A tryptophan on a short stretch of helix was the landmark of this site, with polar and acidic residues along the helix beside it and strands and loops close by. The target was a C-type lectin domain-containing protein from Cryptodira, the hidden-necked turtles, and the sequence may be just one domain of it. The binder was a helical miniprotein of 91 residues.

Target sequence: VFLSPEGSRCKVCPRDWLSYRNTCYWMSKESKFWSESSNDCETRTSQMLVIQDREEMEFIHNITQGTNLVWIGLTIQSPEQKWIWVDGSPLDQSLFPVTGSAEGTSCGMIRRNRINSESCNTEFKWICQ

Starting binder: MSLEEIIEEIFKDEKDKKILEYMKKKLEEAEKIEDPEERKEFMKKYMGFDLWNLRQRNPALKRALKKYKNLEERLEVFLKSFKKVLKKLSQ

Predicted starting complex, target first:
């Protein structure tokens, strides 16, 4: 369910999408490279998942327990080594530390309720929102 | 503005030019792959993120490729025009 800035309407998520706090989430059944995953979200008029707080991370963890590993909308900008969400906002590492190697072109994914760095050329399932 | 003209403008930015030069190298490697399915996978693997990055950095490119449904189609269309630009610049 989504409330507009005016607060007068609730949105219903599309078929096969999950609702949480006025946001709709879609989880893939296939595994693909990060760039393919991002392109797929675009075809669904959406973007790859951007996680804003710990409650949202807990929700994502709960819906992905059977999948284990999923791409999210996070990439590292080289050479600055700065993690940026696909909406342009920077990652707050005090909230979500990133573990794993950052060599080369790296993208963010969820592993065991944490954000990990992985080569963008690895195939994982992904989440759109 | 044509996709070729957009690519020519992208070459003027130093950071984007480095991305394009990397893609040129990978395109040359991809063209040595005989199996079409293997070649398509190679292109997605080694150039997919770079195309995504160029699209975020260049709104005209993002708009020009929006009508194509997936990464494979976007890469195919982009690389076809990229080859034409490379040939023009080598003259």
């Amino acid at each position: 369910v989504f409330l507009s800035p005016e607060g007068s309407r609730c949105k219903v998520c599309p078929r096969d999408w999950l609702s949480y706090r006025n946001t709709c989430y879609w989880m893939s059944k296939e595994s693909k490279f990060w760039s393919e995953s991002s392109n797929d979200c675009e075809t669904r008029t959406s973007q790859m998942l951007v996680i804003q707080d710990r409650e949202e991370m807990e929700f994502i963890h709960n819906i992905t327990q059977g999948t284990n590993l999923v791409w999210i909308g996070l990439t590292i900008q080289s050479p600055e080594q700065k993690w940026i969400w696909v909406d342009g906002s920077p990652l707050d590492q005090s909230l979500f530390p990133v573990t794993g190697s950052a060599e080369g072109t790296s993208c963010g994914m969820i592993r065991r309720n944490r954000i990990n760095s992985e080569s963008c050329n690895t195939e994982f399932k992904w989440i759109c929102q | 503005m044509s996709l070729e003209e957009i690519i020519e403008e992208i070459f003027k930015d130093e950071k984007d030019k480095k991305i394009l030069e990397y893609m040129k190298k990978k395109l040359e490697e991809a063209e040595k792959i005989e199996d079409p399915e293997e070649r398509k996978e190679f292109m997605k693997k080694y150039m997919g993120f770079d195309l995504w990055n160029l699209r975020q950095r260049n709104p005209a490119l993002k708009r020009a490729l929006k009508k194509y449904k997936n990464l494979e189609e976007r890469l195919e269309v982009f690389l076809k025009s990229f080859k034409k630009v490379l040939k023009k610049l080598s003259q």

All structures here were predicted by computer, and all outcomes were calculated from their interfaces rather than measured. At the start, the binder's third helix laid F49 and W52 against that tryptophan, the target's W34, while its fifth helix met the target around N39. Each step mutated the working design, meaning the best binder so far.

## Step 1: N70E

The binder's N70, in a loop, only grazed the target's N39. With glutamate there, the predicted grip was far looser than before, and the mutation was dropped. E70 still grazed N39, and the binder's K69 gained a backbone hydrogen bond to it. These contacts did not explain the loss, though added negative charge may have been unwelcome near the target's acidic helix.

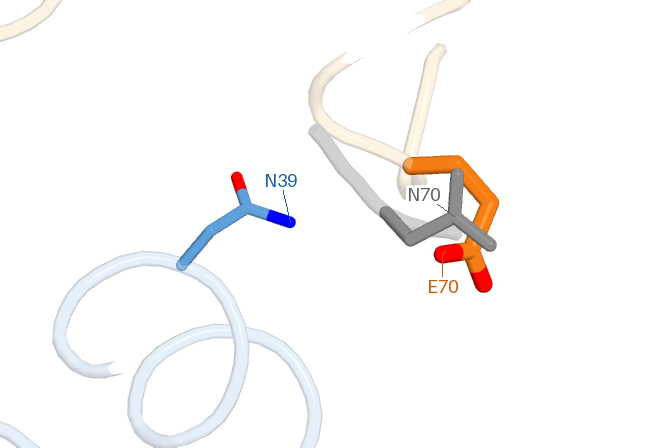
N70E beside the target's N39, with the old side chain gray, the new one orange and target residues blue. Each close-up shows one of several predicted models, with close polar atoms joined by dashes; some don't hold up in repeat predictions, and the text doesn't count them.

## Step 2: M43Y

M43, on the binder's third helix, had no steady contact with the target. Taken alone, M43Y was predicted to bind about as tightly as the working design, and it was not kept. The tyrosine made no steady contact either, which probably explained the indifference. A salt bridge appeared between the binder's K15 and the target's E80, without evident benefit.

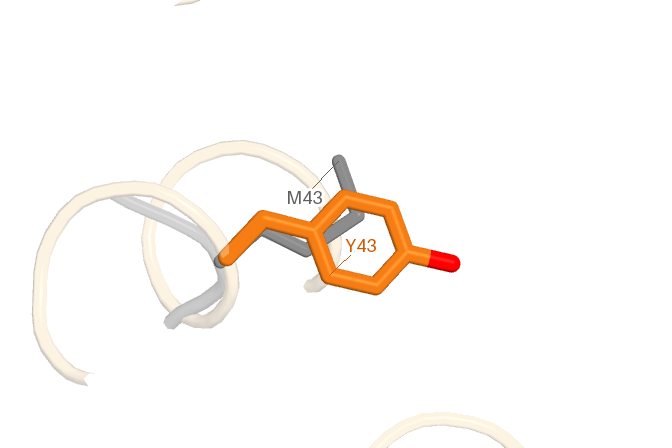
M43Y, with no target residue near enough to be drawn.

## Step 3: G48H

G48, on the third helix just before F49, brushed the target's S35. According to the prediction, histidine made the binder much worse at holding the target, so glycine stayed. H48 only skimmed the target's S35 and E36. Although contacts formed farther along the helix, the binder's K45 lost its packing against the target's F33. A side chain here may have disturbed the close seating that glycine allowed.

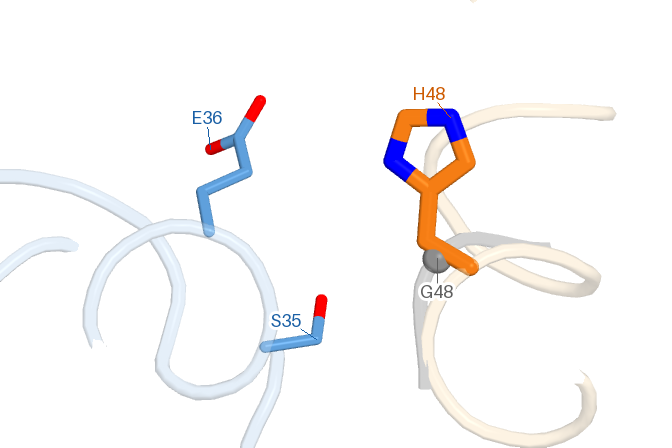
G48H with the target's S35 and E36.

## Step 4: W52R

The binder's W52 rested against the target's W34 and hydrogen-bonded to its S38. The arginine variant's computed grip was far looser, and it was discarded. No reliable bound arrangement emerged, so its contacts were unknown. Tryptophan offers a broad, rigid face and a hydrogen-bond donor together, and a flexible, charged arginine probably could not replace that combination.

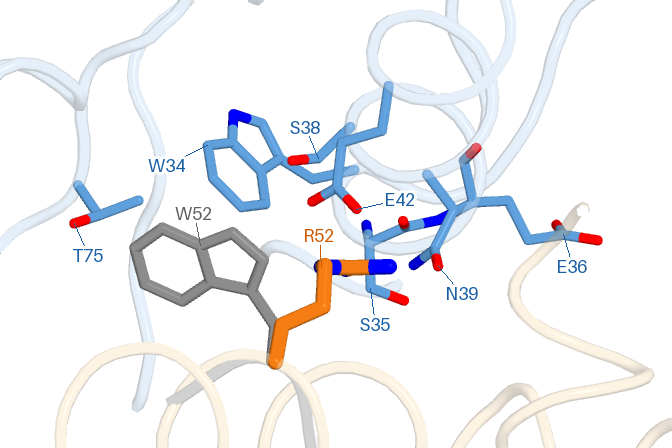
W52R, laid onto the earlier design's pose, with the target's W34, S38 and neighbours.

## Step 5: K45D and L71T

K45, on the third helix, lay against the target's F33 and N121, with a backbone hydrogen bond to the latter. L71, on the fifth helix, covered the target's S35, E36 and N39. The double variant was expected to bind far less tightly than the working design and was set aside. It could not be placed on the target with confidence. Both replacements were shorter and may have given up packing, but their effects could not be separated.

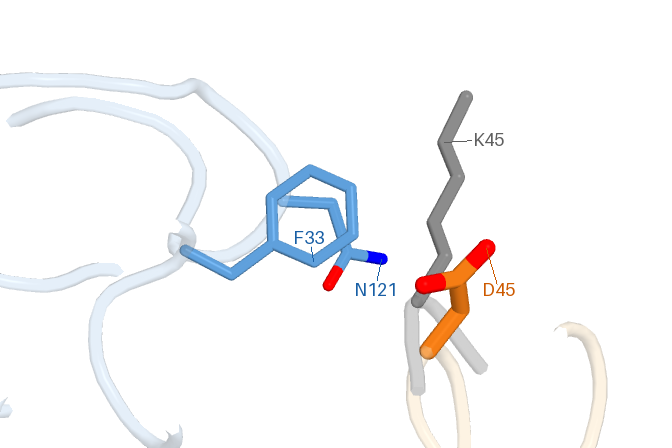
K45D with the target's F33 and N121.

## Step 6: R74H

From the fifth helix, R74 hydrogen-bonded to the target's N39 and formed a salt bridge with its E42. In the prediction, histidine left the binder worse at holding the target, and arginine was retained. H74 barely reached N39 and made neither bond, while the binder's K45 lost its bond to the target's N121. Shorter and mostly uncharged, histidine seemed a poor match for these polar partners.

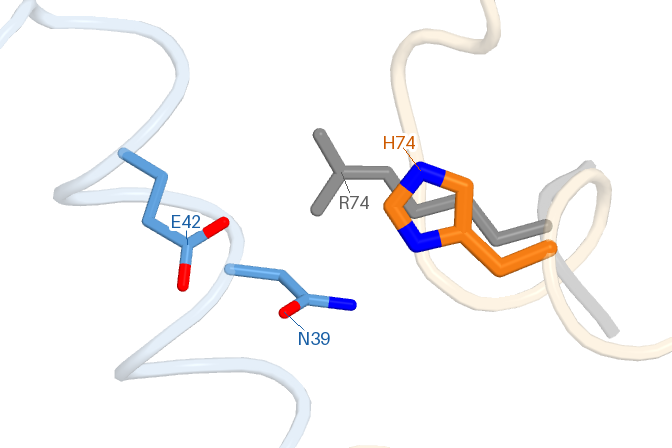
R74H with the target's N39 and E42.

## Step 7: F49S and L71P

The binder's F49 nestled among the target's W34, T75, T105, C107 and C120, while L71 lay along the target's helix. With serine and proline in their places, the modelled grip was far looser, and neither was kept. Again no trustworthy complex was found. Serine would have left the ring's pocket largely empty, and proline could have distorted the fifth helix; either might have been enough.

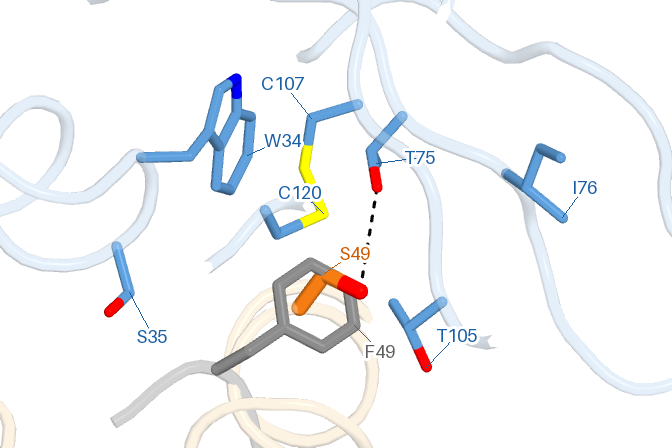
F49S with the target's W34, T75, T105, C107, C120 and neighbours.

## Step 8: Q56Y

Q56, a helical turn beyond W52, made only glancing contact with the target's E42. On its own, Q56Y was predicted to bind more tightly than the working design, and the variant took over that role. Y56 packed against the target's Q77 and I84. The binder's W52 also gained the target's V86, N53 bonded to the target's Q77, and K15 paired with the target's E80. The ring probably helped by covering a partly nonpolar strand surface that glutamine had left unused.

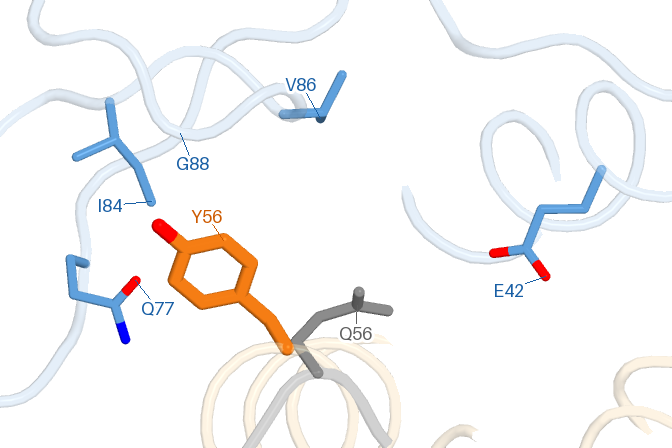
Q56Y with the target's E42, Q77, I84, V86 and G88.

## Step 9: G48Y and N53R

G48 sat lightly against the target's S35, and N53, also on the third helix, hydrogen-bonded to the target's Q77 and the backbone of S78. According to the prediction, the pair made the binder much worse at holding the target, and both were rejected. Y48 packed against the target's E36, but R53 merely grazed S78. The binder's K44, K45 and Y56 lost their packing on the target's E36, F33 and Q77, respectively. Crowding at 48, the lost bonds at 53, or both could have been responsible.

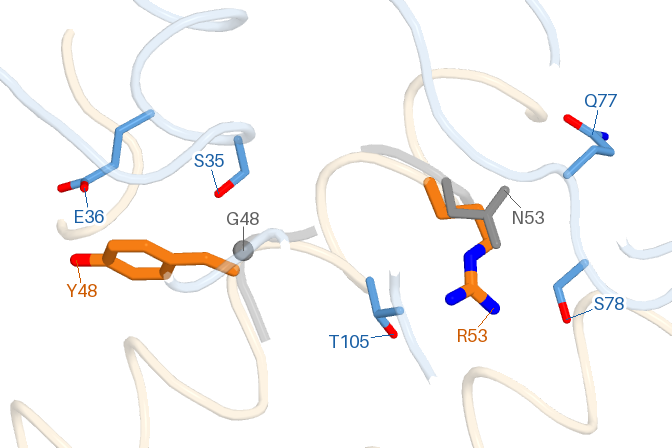
N53R and G48Y with the target's S35, E36, Q77, S78 and T105.

## Step 10: G48H and K69S

Histidine again replaced the glycine near the target's S35, while serine replaced K69, a loop residue with a backbone hydrogen bond to the target's N39. The predicted grip was far looser than before, and the working design stood. S69 preserved the bond, but K45 again came off the target's F33, and N53 lost the target's Q77. Since G48H had done similar harm alone, it was the likelier cause.

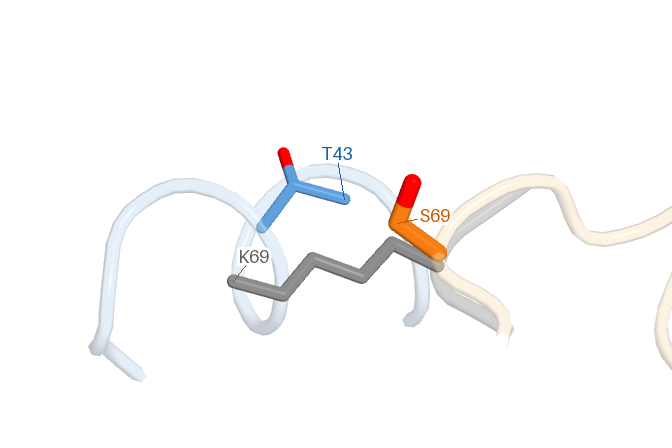
K69S with the target's T43.

## Step 11: R57E

R57, on the third helix, formed a salt bridge with the target's E80 and a hydrogen bond to the backbone of its S78. Taken alone, R57E was expected to bind less tightly than the working design, so it was dropped. E57 lost both interactions and only brushed the target's Q77, while the binder's W52 slipped off the target's T75. Reversing the charge near an acidic loop probably removed a useful attraction.

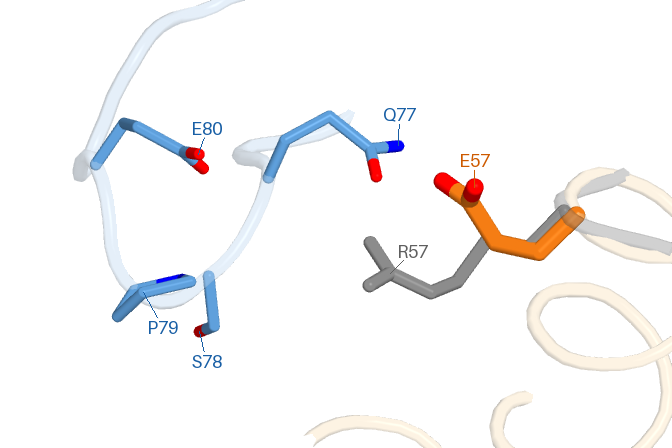
R57E with the target's Q77, S78, P79 and E80.

## Step 12: G48Q

The binder's G48, still just touching the target's S35, was next changed to glutamine. The prediction made this binder worse at holding the target, and glycine remained. Q48 skimmed the target's S35 and E36, with no contacts lost elsewhere. The penalty was smaller than with histidine, perhaps because a flexible chain could bend aside in a tight space.

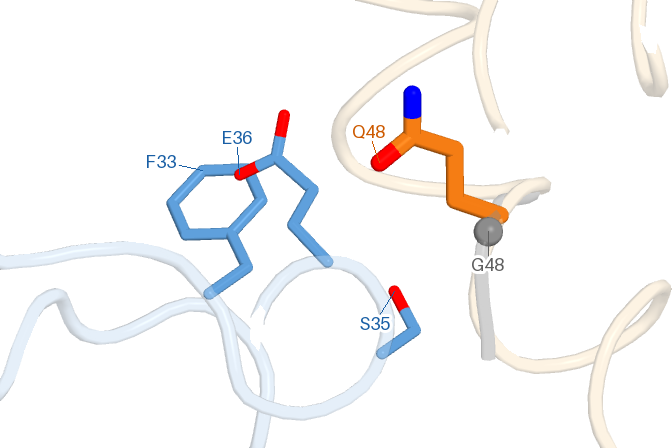
G48Q with the target's F33, S35 and E36.

## Step 13: F49Y and R74K

F49 occupied the pocket beside the target's W34, and R74 bonded to the target's N39 and E42. The double variant's computed grip was tighter than before, and both mutations entered the working design. Y49 kept the ring's packing and added hydrogen bonds to the target's T75 and the backbone of I76. K74 held on to N39 but lost the salt bridge. A hydroxyl finding polar partners in the pocket was a plausible source of the gain, although neither mutation was tested alone.

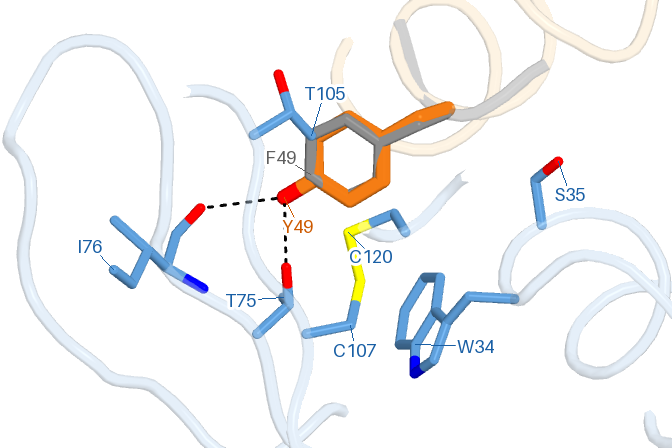
F49Y with the target's W34, T75, I76 and surrounding pocket residues.

## Step 14: K69T

The binder's K69 met the target's N39 through a backbone hydrogen bond. By itself, K69T was predicted to bind about as tightly as the working design, which kept its lysine. T69 made the same bond, as serine had earlier, suggesting that the side chain mattered little to this contact.

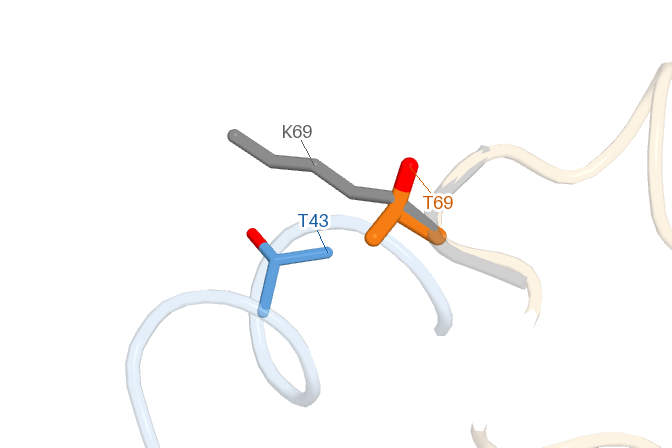
K69T with the target's T43.

## Step 15: Y46H and K74Y

Y46, on the third helix, grazed the target's N121, and K74 hydrogen-bonded to its N39. According to the prediction, these mutations made the binder much worse at holding the target, and neither was carried forward. H46 still grazed N121, while Y74 leaned on N39 without bonding to it. The binder's K69 also lost its bond to N39, and K44 its packing on the target's E36. Disruption around N39 was a likely contributor, but Y46H could not be cleared.

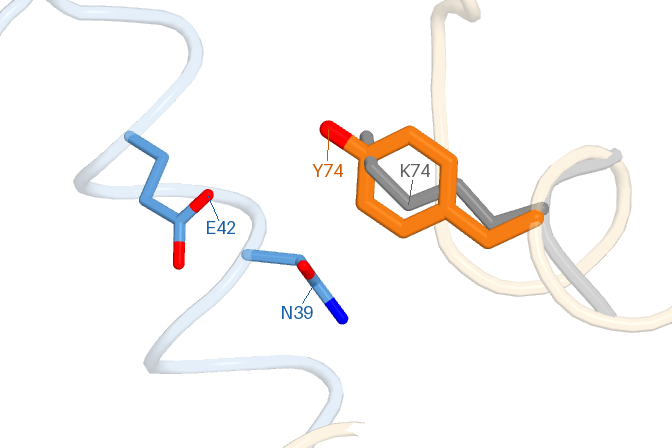
K74Y with the target's N39 and E42.

## Step 16: K15A and K45E

K15, on the second helix, lay against the target's P79 and E80 and formed a salt bridge with the latter. K45 engaged the target's F33 and N121. The variant's modelled grip was looser than before, so both lysines stayed. A15 touched only P79, whereas E45 kept its packing and backbone bond. The lost contact with E80 may have mattered, as may the added negative charge near an acidic surface.

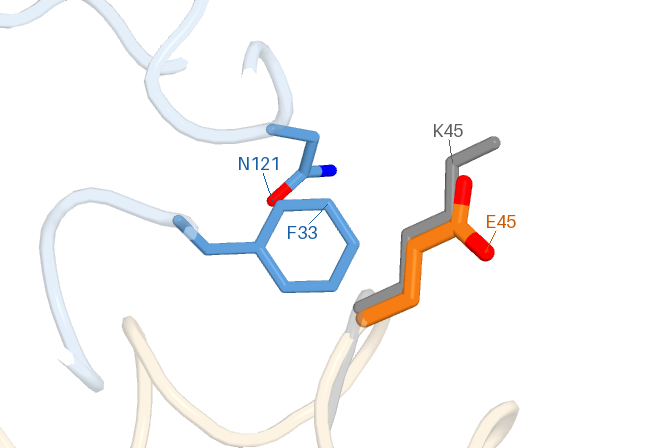
K45E with the target's F33 and N121.

## Step 17: Y56G and R57Y

The binder's Y56 covered the target's Q77, I84 and G88, and R57 paired with its E80. Together, the mutations were expected to make binding far weaker than in the working design, and they were discarded. G56 had no steady contact, and Y57 only brushed the target's Q77 and S78. The binder's K45 and N53 also lost hydrogen bonds. Removing a packed ring and a salt bridge, while putting flexible glycine into a helix, could all have contributed.

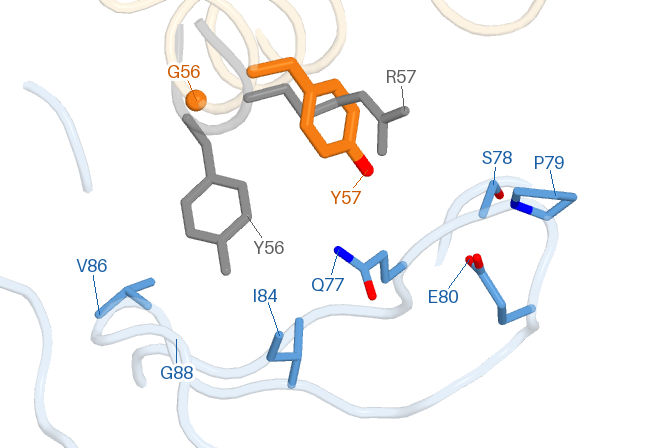
R57Y and Y56G with the target's Q77, S78, E80, I84, G88 and neighbours.

## What the target favored

The best design overall came from step 13. It carried Q56Y, F49Y and R74K and was predicted to bind more tightly than the starting binder.

Final binder: MSLEEIIEEIFKDEKDKKILEYMKKKLEEAEKIEDPEERKEFMKKYMGYDLWNLRYRNPALKRALKKYKNLEEKLEVFLKSFKKVLKKLSQ

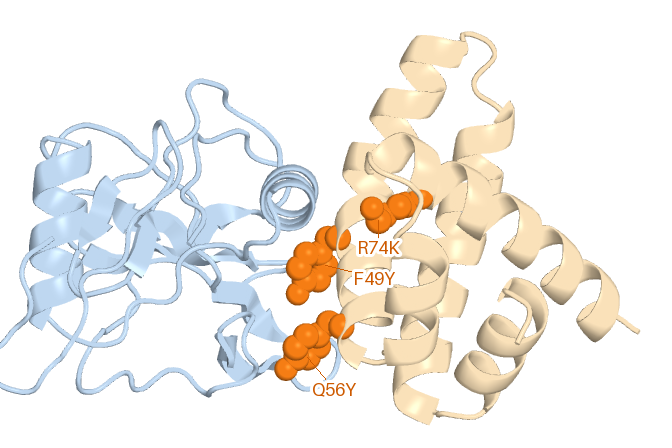
The final complex, with the target pale blue, the binder pale orange and the side chains changed from the start as orange spheres.

The predictions favored a row of aromatic side chains on the binder's third helix: tyrosine at 49 in the pocket beside the target's W34, tryptophan at 52 against W34 and bonded to S38, and tyrosine at 56 over Q77 and I84. Only the tyrosine at 56 was shown to improve the prediction on its own. Glycine was preferred at 48, where the helix passed the target's S35.

Around this core, the favored design set positive side chains against the target's acids: K44 with E36, R55 with E42, and K15 and R57 with E80. The binder's K45 and L71 supplied packing, N53 bonded to the target's S78 backbone, and lysine or arginine at 74 reached the target's N39. Positions 43 and 69 tolerated the single substitutions tried.

The predictions argued against larger residues at 48, glutamate at 57 or 70, arginine at 52 and histidine at 74. Less directly, since the mutations came in pairs, they also argued against shrinking the side chains at 49, 56 or 71 and against acids at 45.